Researcher: This site on the ferrous iron transporter FeoA-like domain-containing protein sets greasy side chains beside charged ones, so a binder must cover the former without stranding the latter. Ours is a nanobody, and numbering is sequential along each chain.

Target: MTAASLSYPLAMARTGEQVRIIGLAGGRSVDQRLTDFGLAIGSTVRVVHNPMTGPMIVAVHESRVSLGMGMAQKMTVEPLEK

Starting binder: EVQLLESGGGEVQPGGSLRLSCAASGFTISGTDISWYRQAPGKQREWVSVIGEGGNIMYAESVKGRFTISRDNAKNTLYLQMSSLRAEDTAVYYCVRFVFRPPRGYTSVDAYWGQGTLVTVKP

In silico complex, binder last:
Amino acid sequence: MTAASLSYPLAMARTGEQVRIIGLAGGRSVDQRLTDFGLAIGSTVRVVHNPMTGPMIVAVHESRVSLGMGMAQKMTVEPLEK
Amino acid sequence: EVQLLESGGGEVQPGGSLRLSCAASGFTISGTDISWYRQAPGKQREWVSVIGEGGNIMYAESVKGRFTISRDNAKNTLYLQMSSLRAEDTAVYYCVRFVFRPPRGYTSVDAYWGQGTLVTVKP
């Protein structure tokens, strides 16, 4: 499989994954809500818990943020390769 | 061997409809993360729609209300019904299966891509 940029919605990420936010759907209002959570394009987040059926919890530095599936679906991420 | 074979692409006028199919072999699509991606000329590949392994369905904002993802587990086939097509929907459409491996502090995911099927929406 090629290692070319692979992106997917944050809502798809599994518990324990680390991903980078690379894009947003939904325009400027979504950008403002990310800023309110302390998130931006380029931010790295760790998925603390994703039940797949409700809000997910991500960690940004030392803070944990609860994201509804609607917001998590609008955020496009890429995996962090080590 | 995992294989994904897309079909159903073609030329269509704006406002038109197409149905894409992805025949899967080497695995059972039920209970997997299976998706449609697209790549327009000169652009990066982008996700279009996903059925997660738990059955939840997601759409990119740019296609919500116009595209419908579905699967037929008996035929092991994924579908994308596209309607109200626009010029910006012109792209090669790919069927993609994701396999998330247990992580140890970073994401470990494999993606299995089909060869793609071209959709051209005439200006």
């Amino acid at each position: 499989m090629t290692a070319a940029s692979l992106s997917y919605p944050l809502a798809m990420a599994r518990t324990g994954e680390q991903v980078r936010i690379i894009g947003l759907a939904g325009g400027r209002s979504v950008d403002q809500r990310l800023t309110d959570f302390g998130l931006a394009i380029g931010s790295t987040v760790r998925v603390v818990h994703n039940p797949m059926t409700g809000p997910m919890i991500v960690a940004v530095h030392e803070s944990r943020v609860s994201l509804g599936m609607g917001m998590a679906q609008k955020m496009t991420v890429e995996p962090l390769e080590k | 061997e995992v294989q994904l074979l897309e079909s159903g692409g073609g030329e269509v006028q704006p406002g038109g409809s197409l149905r894409l199919s992805c025949a899967a072999s080497g695995f059972t699509i039920s209970g997997t993360d299976i998706s449609w991606y697209r790549q327009a000329p000169g652009k990066q590949r982008e996700w279009v729609s996903v059925i997660g392994e738990g059955g939840n369905i997601m759409y990119a904002e740019s296609v919500k209300g116009r595209f419908t993802i579905s699967r037929d587990n008996a035929k092991n086939t994924l579908y994308l019904q596209m309607s109200s097509l626009r010029a910006e929907d012109t792209a090669v459409y790919y069927c993609v299966r994701f396999v998330f491996r247990p992580p140890r502090g970073y994401t470990s995911v494999d993606a299995y891509w089909g060869q793609g099927t071209l959709v051209t929406v005439k200006p």

Modeller: All structures and binding outcomes here are computed, not measured. Initially, the binder covers target Leu6, Tyr8, Pro9 and Met12, while its Asp33 and Glu53 form salt bridges with target Arg14.

Researcher: In CDR3, binder Tyr106 rests against target Lys82. What does p.Tyr106Arg do?

Modeller: Predicted binding is about the same, so the start remains the running best. Arginine finds no lasting partner. Binder Gly105 and Thr107 lose their hydrogen bonds to target Gln18, and Thr107 leaves target Pro79, suggesting these contacts contribute little.

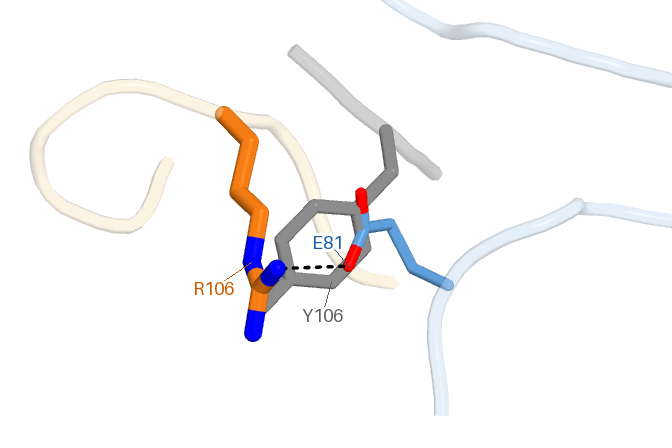
p.Tyr106Arg near target Glu81, with the old binder overlaid on the new pose, the old side chain gray, the new orange and the target blue. Each close-up shows one of several predicted models, with close polar atoms joined by dashes; the discussion ignores those that don't recur across predictions.

Researcher: Binder Phe100, also in CDR3, touches target Tyr8, Met12, Arg14 and Glu17. What about p.Phe100Val?

Modeller: Predicted affinity is far lower, and the variant cannot be placed reliably. Valine is probably too short to span the surface the ring covers.

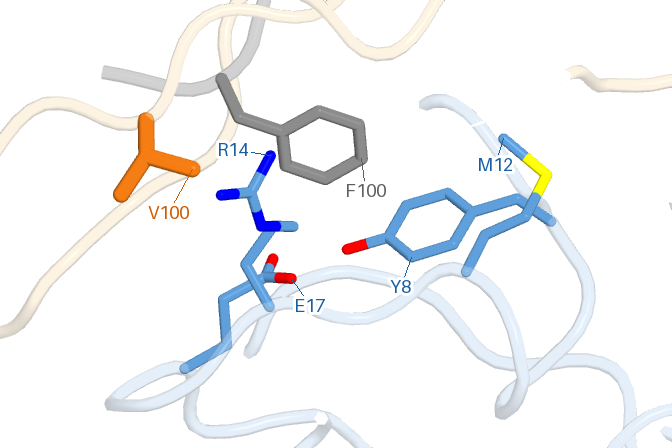
p.Phe100Val beside target Tyr8, Met12, Arg14 and Glu17.

Researcher: And p.Tyr106Lys, again replacing the ring against target Lys82?

Modeller: It is predicted to be tolerated, without gain, and is not kept. Like arginine, lysine makes no steady contact, and the same neighbouring contacts with target Gln18 and Pro79 disappear.

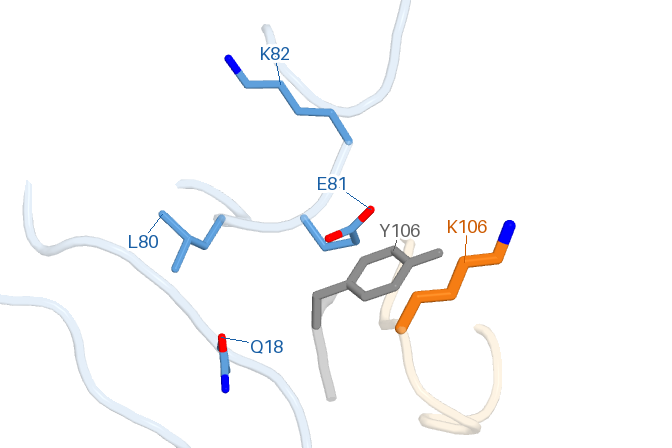
p.Tyr106Lys with target Gln18, Leu80, Glu81 and Lys82.

Researcher: Binder Thr107 touches target Glu17 and Pro79 and hydrogen-bonds to the Gln18 backbone. How does p.Thr107Leu fare?

Modeller: The variant is less likely to bind, by the model, and its pose is uncertain. Leucine's bulk may matter more than the missing hydroxyl, since the position 106 variants lose that hydrogen bond harmlessly.

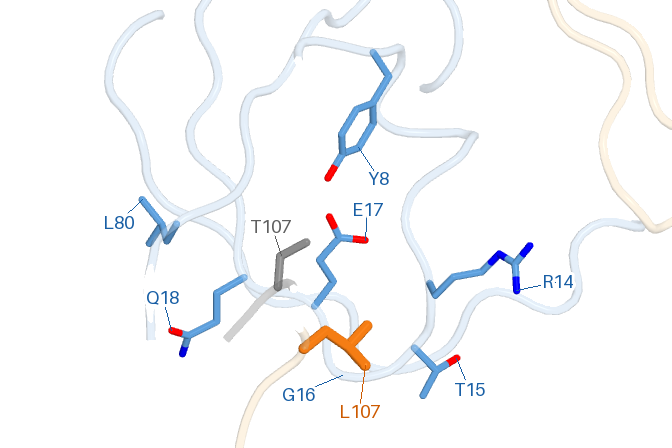
p.Thr107Leu with target residues including Glu17 and Gln18.

Researcher: Binder Gly105 bonds through its backbone to target Gln18. What follows from p.Gly105Ser?

Modeller: Predicted binding is weaker, with no dependable pose. Perhaps the loop needs a backbone shape that glycine adopts more easily.

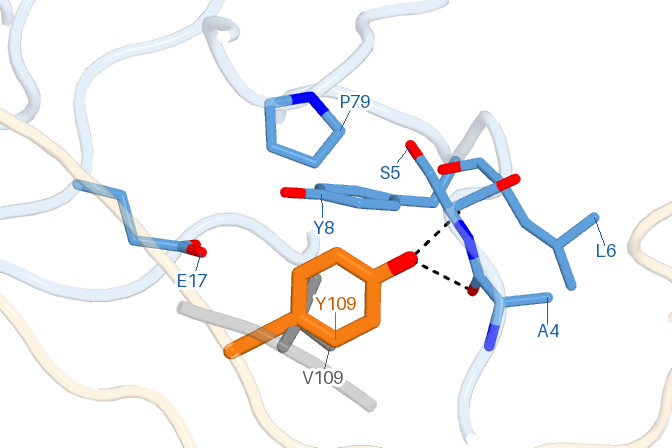
p.Val109Tyr among target Leu6, Tyr8, Glu17 and Pro79.

Researcher: Consider p.Asp33Glu + p.Val109Tyr, which precedes that serine variant. Binder Asp33 in CDR1 touches target Met12 and pairs with Arg14, while CDR3's Val109 contacts target Leu6 and Pro79.

Modeller: Together they are expected to reduce affinity sharply, and no trustworthy complex emerges. Both side chains grow, so crowding is plausible, but neither can be blamed alone. The start remains the running best.

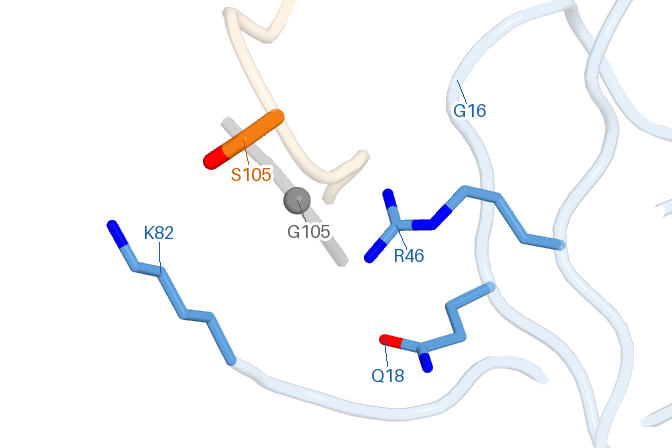
p.Gly105Ser near target Gly16, Gln18, Arg46 and Lys82.

Researcher: Binder Phe98 in CDR3 lies against target Leu6, Tyr8 and Met12. What about p.Phe98Ile?

Modeller: Predicted affinity is higher, and this becomes the running best. Isoleucine keeps target Leu6 and Met12 but gives up Tyr8, which binder Val109 now reaches. A smaller, branched hydrophobe may let the loop settle more comfortably.

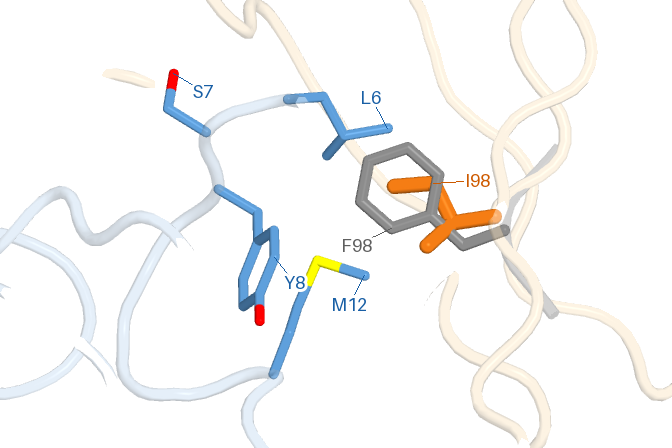
p.Phe98Ile against target Leu6, Ser7, Tyr8 and Met12.

Researcher: What of p.Phe100Asn + p.Arg101Met? Binder Phe100 still spans target Tyr8, Met12, Arg14 and Glu17, while its neighbour Arg101 has no steady partner.

Modeller: Predicted binding is much weaker, and the placement is unreliable. Replacing the ring with a small polar group is the likely cause, given the valine result, although this pair does not isolate it.

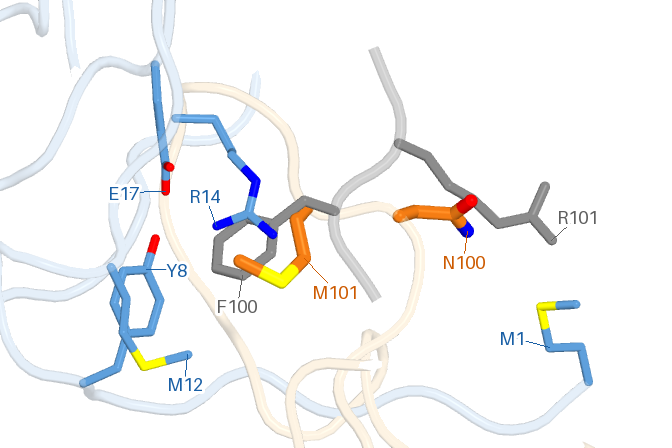
p.Phe100Asn + p.Arg101Met overlaid on the earlier design's pose, with target Met1, Tyr8, Met12, Arg14 and Glu17.

Researcher: Neither Arg101 nor Tyr112 in the binder's CDR3 consistently touches the target. How does p.Arg101Trp + p.Tyr112Arg compare?

Modeller: The pair is predicted to be damaging. Neither new residue engages the target, and binder framework residue Trp47 loses its contact with target Tyr8 and its hydrogen bond to Thr76. That suggests an indirect shift in how the binder sits.

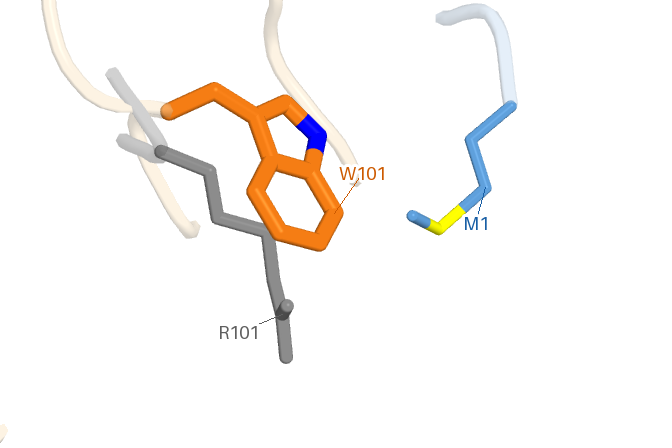
p.Arg101Trp near target Met1.

Researcher: In CDR2, binder Gly54 has no regular contact, and Met58 now touches target Met12 and Gln73. What does p.Gly54Ile + p.Met58Phe do?

Modeller: It is expected to enhance affinity, and both substitutions join Ile98 in the running best. Ile54 reaches target Met52, while Phe58 keeps target Met12 and Gln73 and adds Ala11. Burying more nonpolar surface probably helps, though the credit cannot be divided.

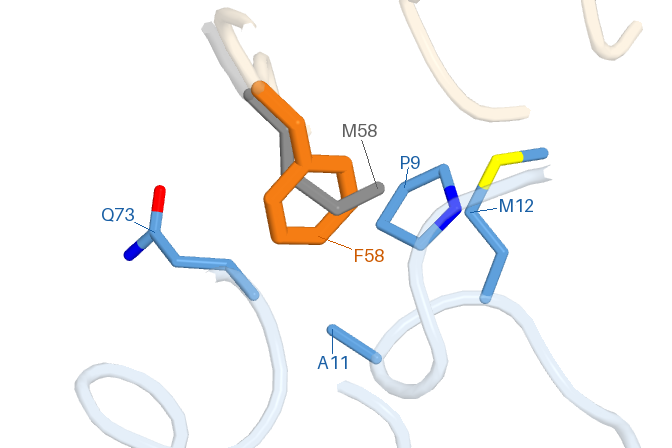
p.Met58Phe beside target Pro9, Ala11, Met12 and Gln73.

Researcher: Binder Ile54 leans on target Met52, which binder Asn56 only grazes. And p.Ile54Leu + p.Asn56Tyr?

Modeller: Predicted affinity is lower. Both new residues contact target Met52, and Tyr56 hydrogen-bonds to target Arg14. However, binder Phe58 loses target Met12, and binder Thr107 loses target Glu17. The new contacts may come at the expense of better packing elsewhere.

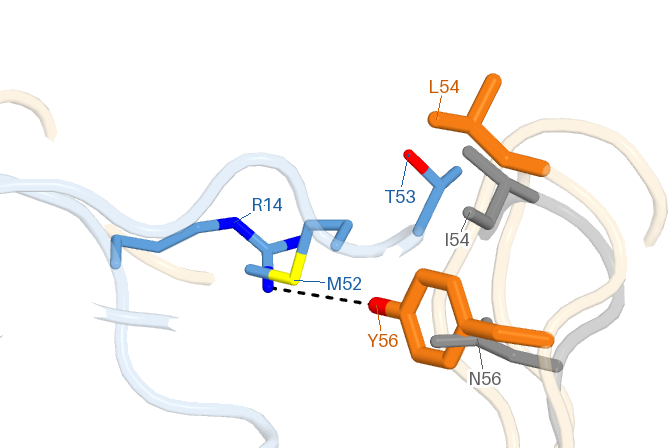
p.Ile54Leu + p.Asn56Tyr with target Arg14, Met52 and Thr53.

Researcher: What happens with p.Phe100Leu, replacing the binder ring that meets target Tyr8, Met12, Arg14 and Glu17?

Modeller: By the model, this variant is far less likely to bind. Leucine retains target Tyr8 and Arg14 but misses Met12 and Glu17, and contacts gained by binder Ile98, Pro102 and Val109 do not compensate. Hydrophobicity alone seems insufficient without the broad, flat ring.

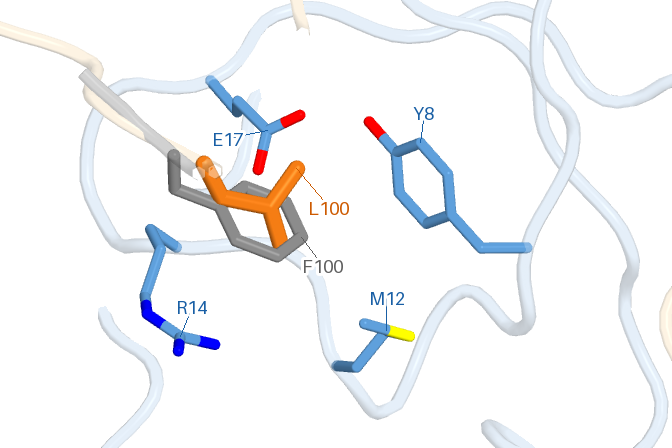
p.Phe100Leu among target Tyr8, Met12, Arg14 and Glu17.

Researcher: Binder Asp33 touches target Met12 and pairs with Arg14. How about p.Asp33Met?

Modeller: Predicted binding is far weaker. Methionine contacts target Tyr8 and Met12 but cannot form the salt bridge. Binder Phe100 also loses target Met12, and binder Trp113 loses target Leu6. A short acidic side chain probably satisfies the arginine without disturbing nearby packing.

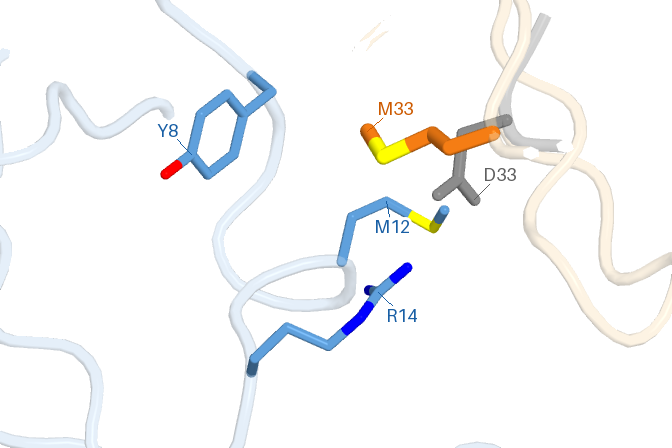
p.Asp33Met beside target Tyr8, Met12 and Arg14.

Researcher: Binder Tyr59 in CDR2 just brushes target Gln73. What does p.Tyr59Asn change?

Modeller: Predicted affinity hardly moves, and the running best stands. Asparagine makes the same glancing contact, so the ring apparently adds little.

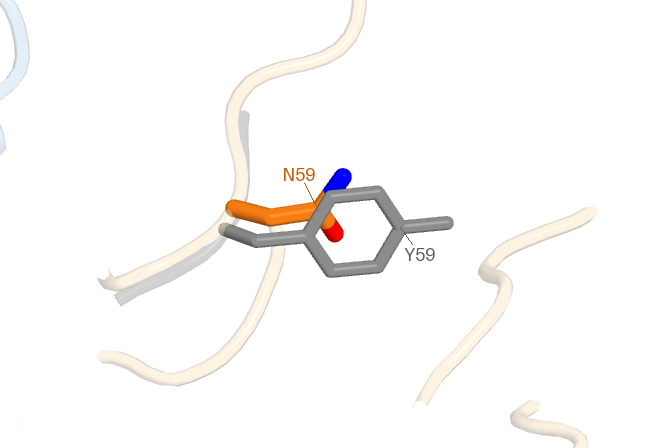
p.Tyr59Asn, with no target residue close enough to draw.

Researcher: Binder Asp110 in CDR3 has no stable target contact. What about p.Asp110Gly?

Modeller: This substitution is predicted to be advantageous and is carried forward. Glycine only skims target Met1, Thr2 and Leu6, but binder Val99 and Tyr112 now pack against Met1, and binder Ala111 forms a backbone-to-backbone hydrogen bond with Thr2. Binder Tyr106 releases target Lys82. Removing the charged side chain, or freeing the backbone, may let the target's N-terminus lie alongside the loop.

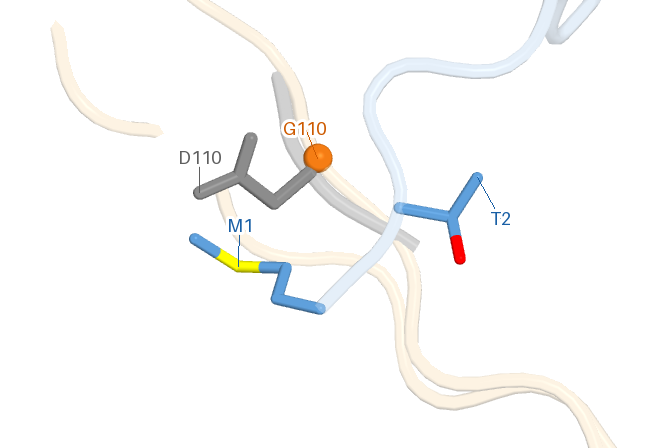
p.Asp110Gly near target Met1 and Thr2.

Researcher: With binder Tyr106 now lacking a partner, how does p.Tyr106His fare?

Modeller: Predicted binding is essentially unchanged, so tyrosine stays. Histidine also makes no lasting contact, consistent with a permissive position.

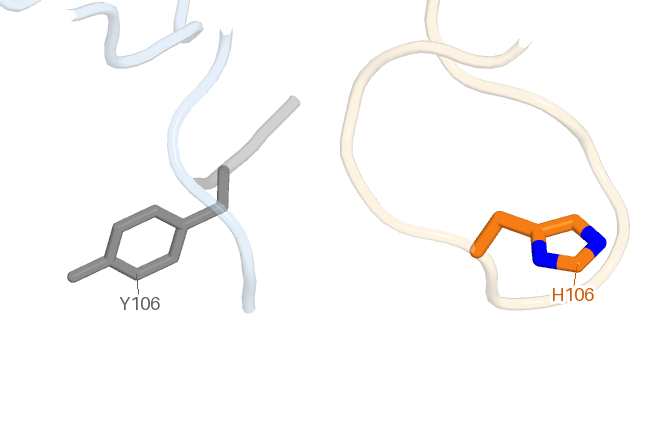
p.Tyr106His, with the old binder overlaid on the new pose and no target residue near enough to draw.

Researcher: Which design is best overall?

Modeller: It carries p.Gly54Ile + p.Met58Phe + p.Phe98Ile + p.Asp110Gly. Its predicted binding is far stronger than the start's, and its interface is modelled with confidence.

Final binder: EVQLLESGGGEVQPGGSLRLSCAASGFTISGTDISWYRQAPGKQREWVSVIGEIGNIFYAESVKGRFTISRDNAKNTLYLQMSSLRAEDTAVYYCVRIVFRPPRGYTSVGAYWGQGTLVTVKP

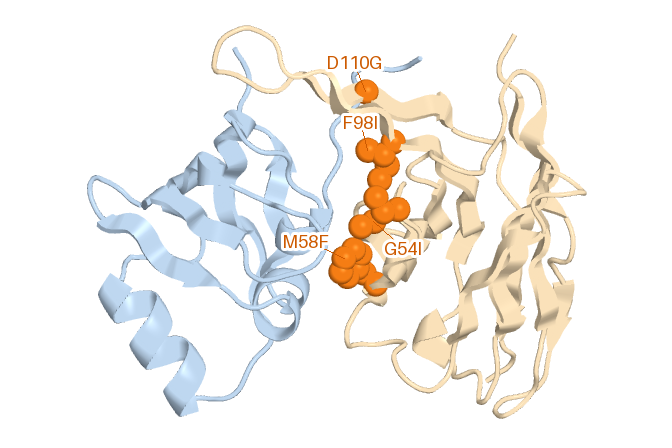
The final complex, with the target pale blue, the binder pale orange and side chains that differ from the start as orange spheres.

Researcher: What does this target want from a binder?

Modeller: The predictions favor well-fitted hydrophobic cover over target Leu6, Tyr8 and Met12, with acidic partners for Arg14. On the binder, that means aromatic Phe100, compact Ile98, and Asp33 alongside Glu53, supported by framework Tyr37 and Trp47. They also favor Ile54 with Phe58, extending the nonpolar contact, and Gly110 beside the target's N-terminus. Binder positions 59 and 106 tolerate the substitutions tried.

The predictions argue against shrinking binder Phe100, replacing Asp33 with a hydrophobe, or enlarging Gly105 or Thr107. They also disfavor, as pairs, Glu33 with Tyr109, Trp101 with Arg112, and Leu54 with Tyr56, the last a warning that a new hydrogen bond may not repay lost packing.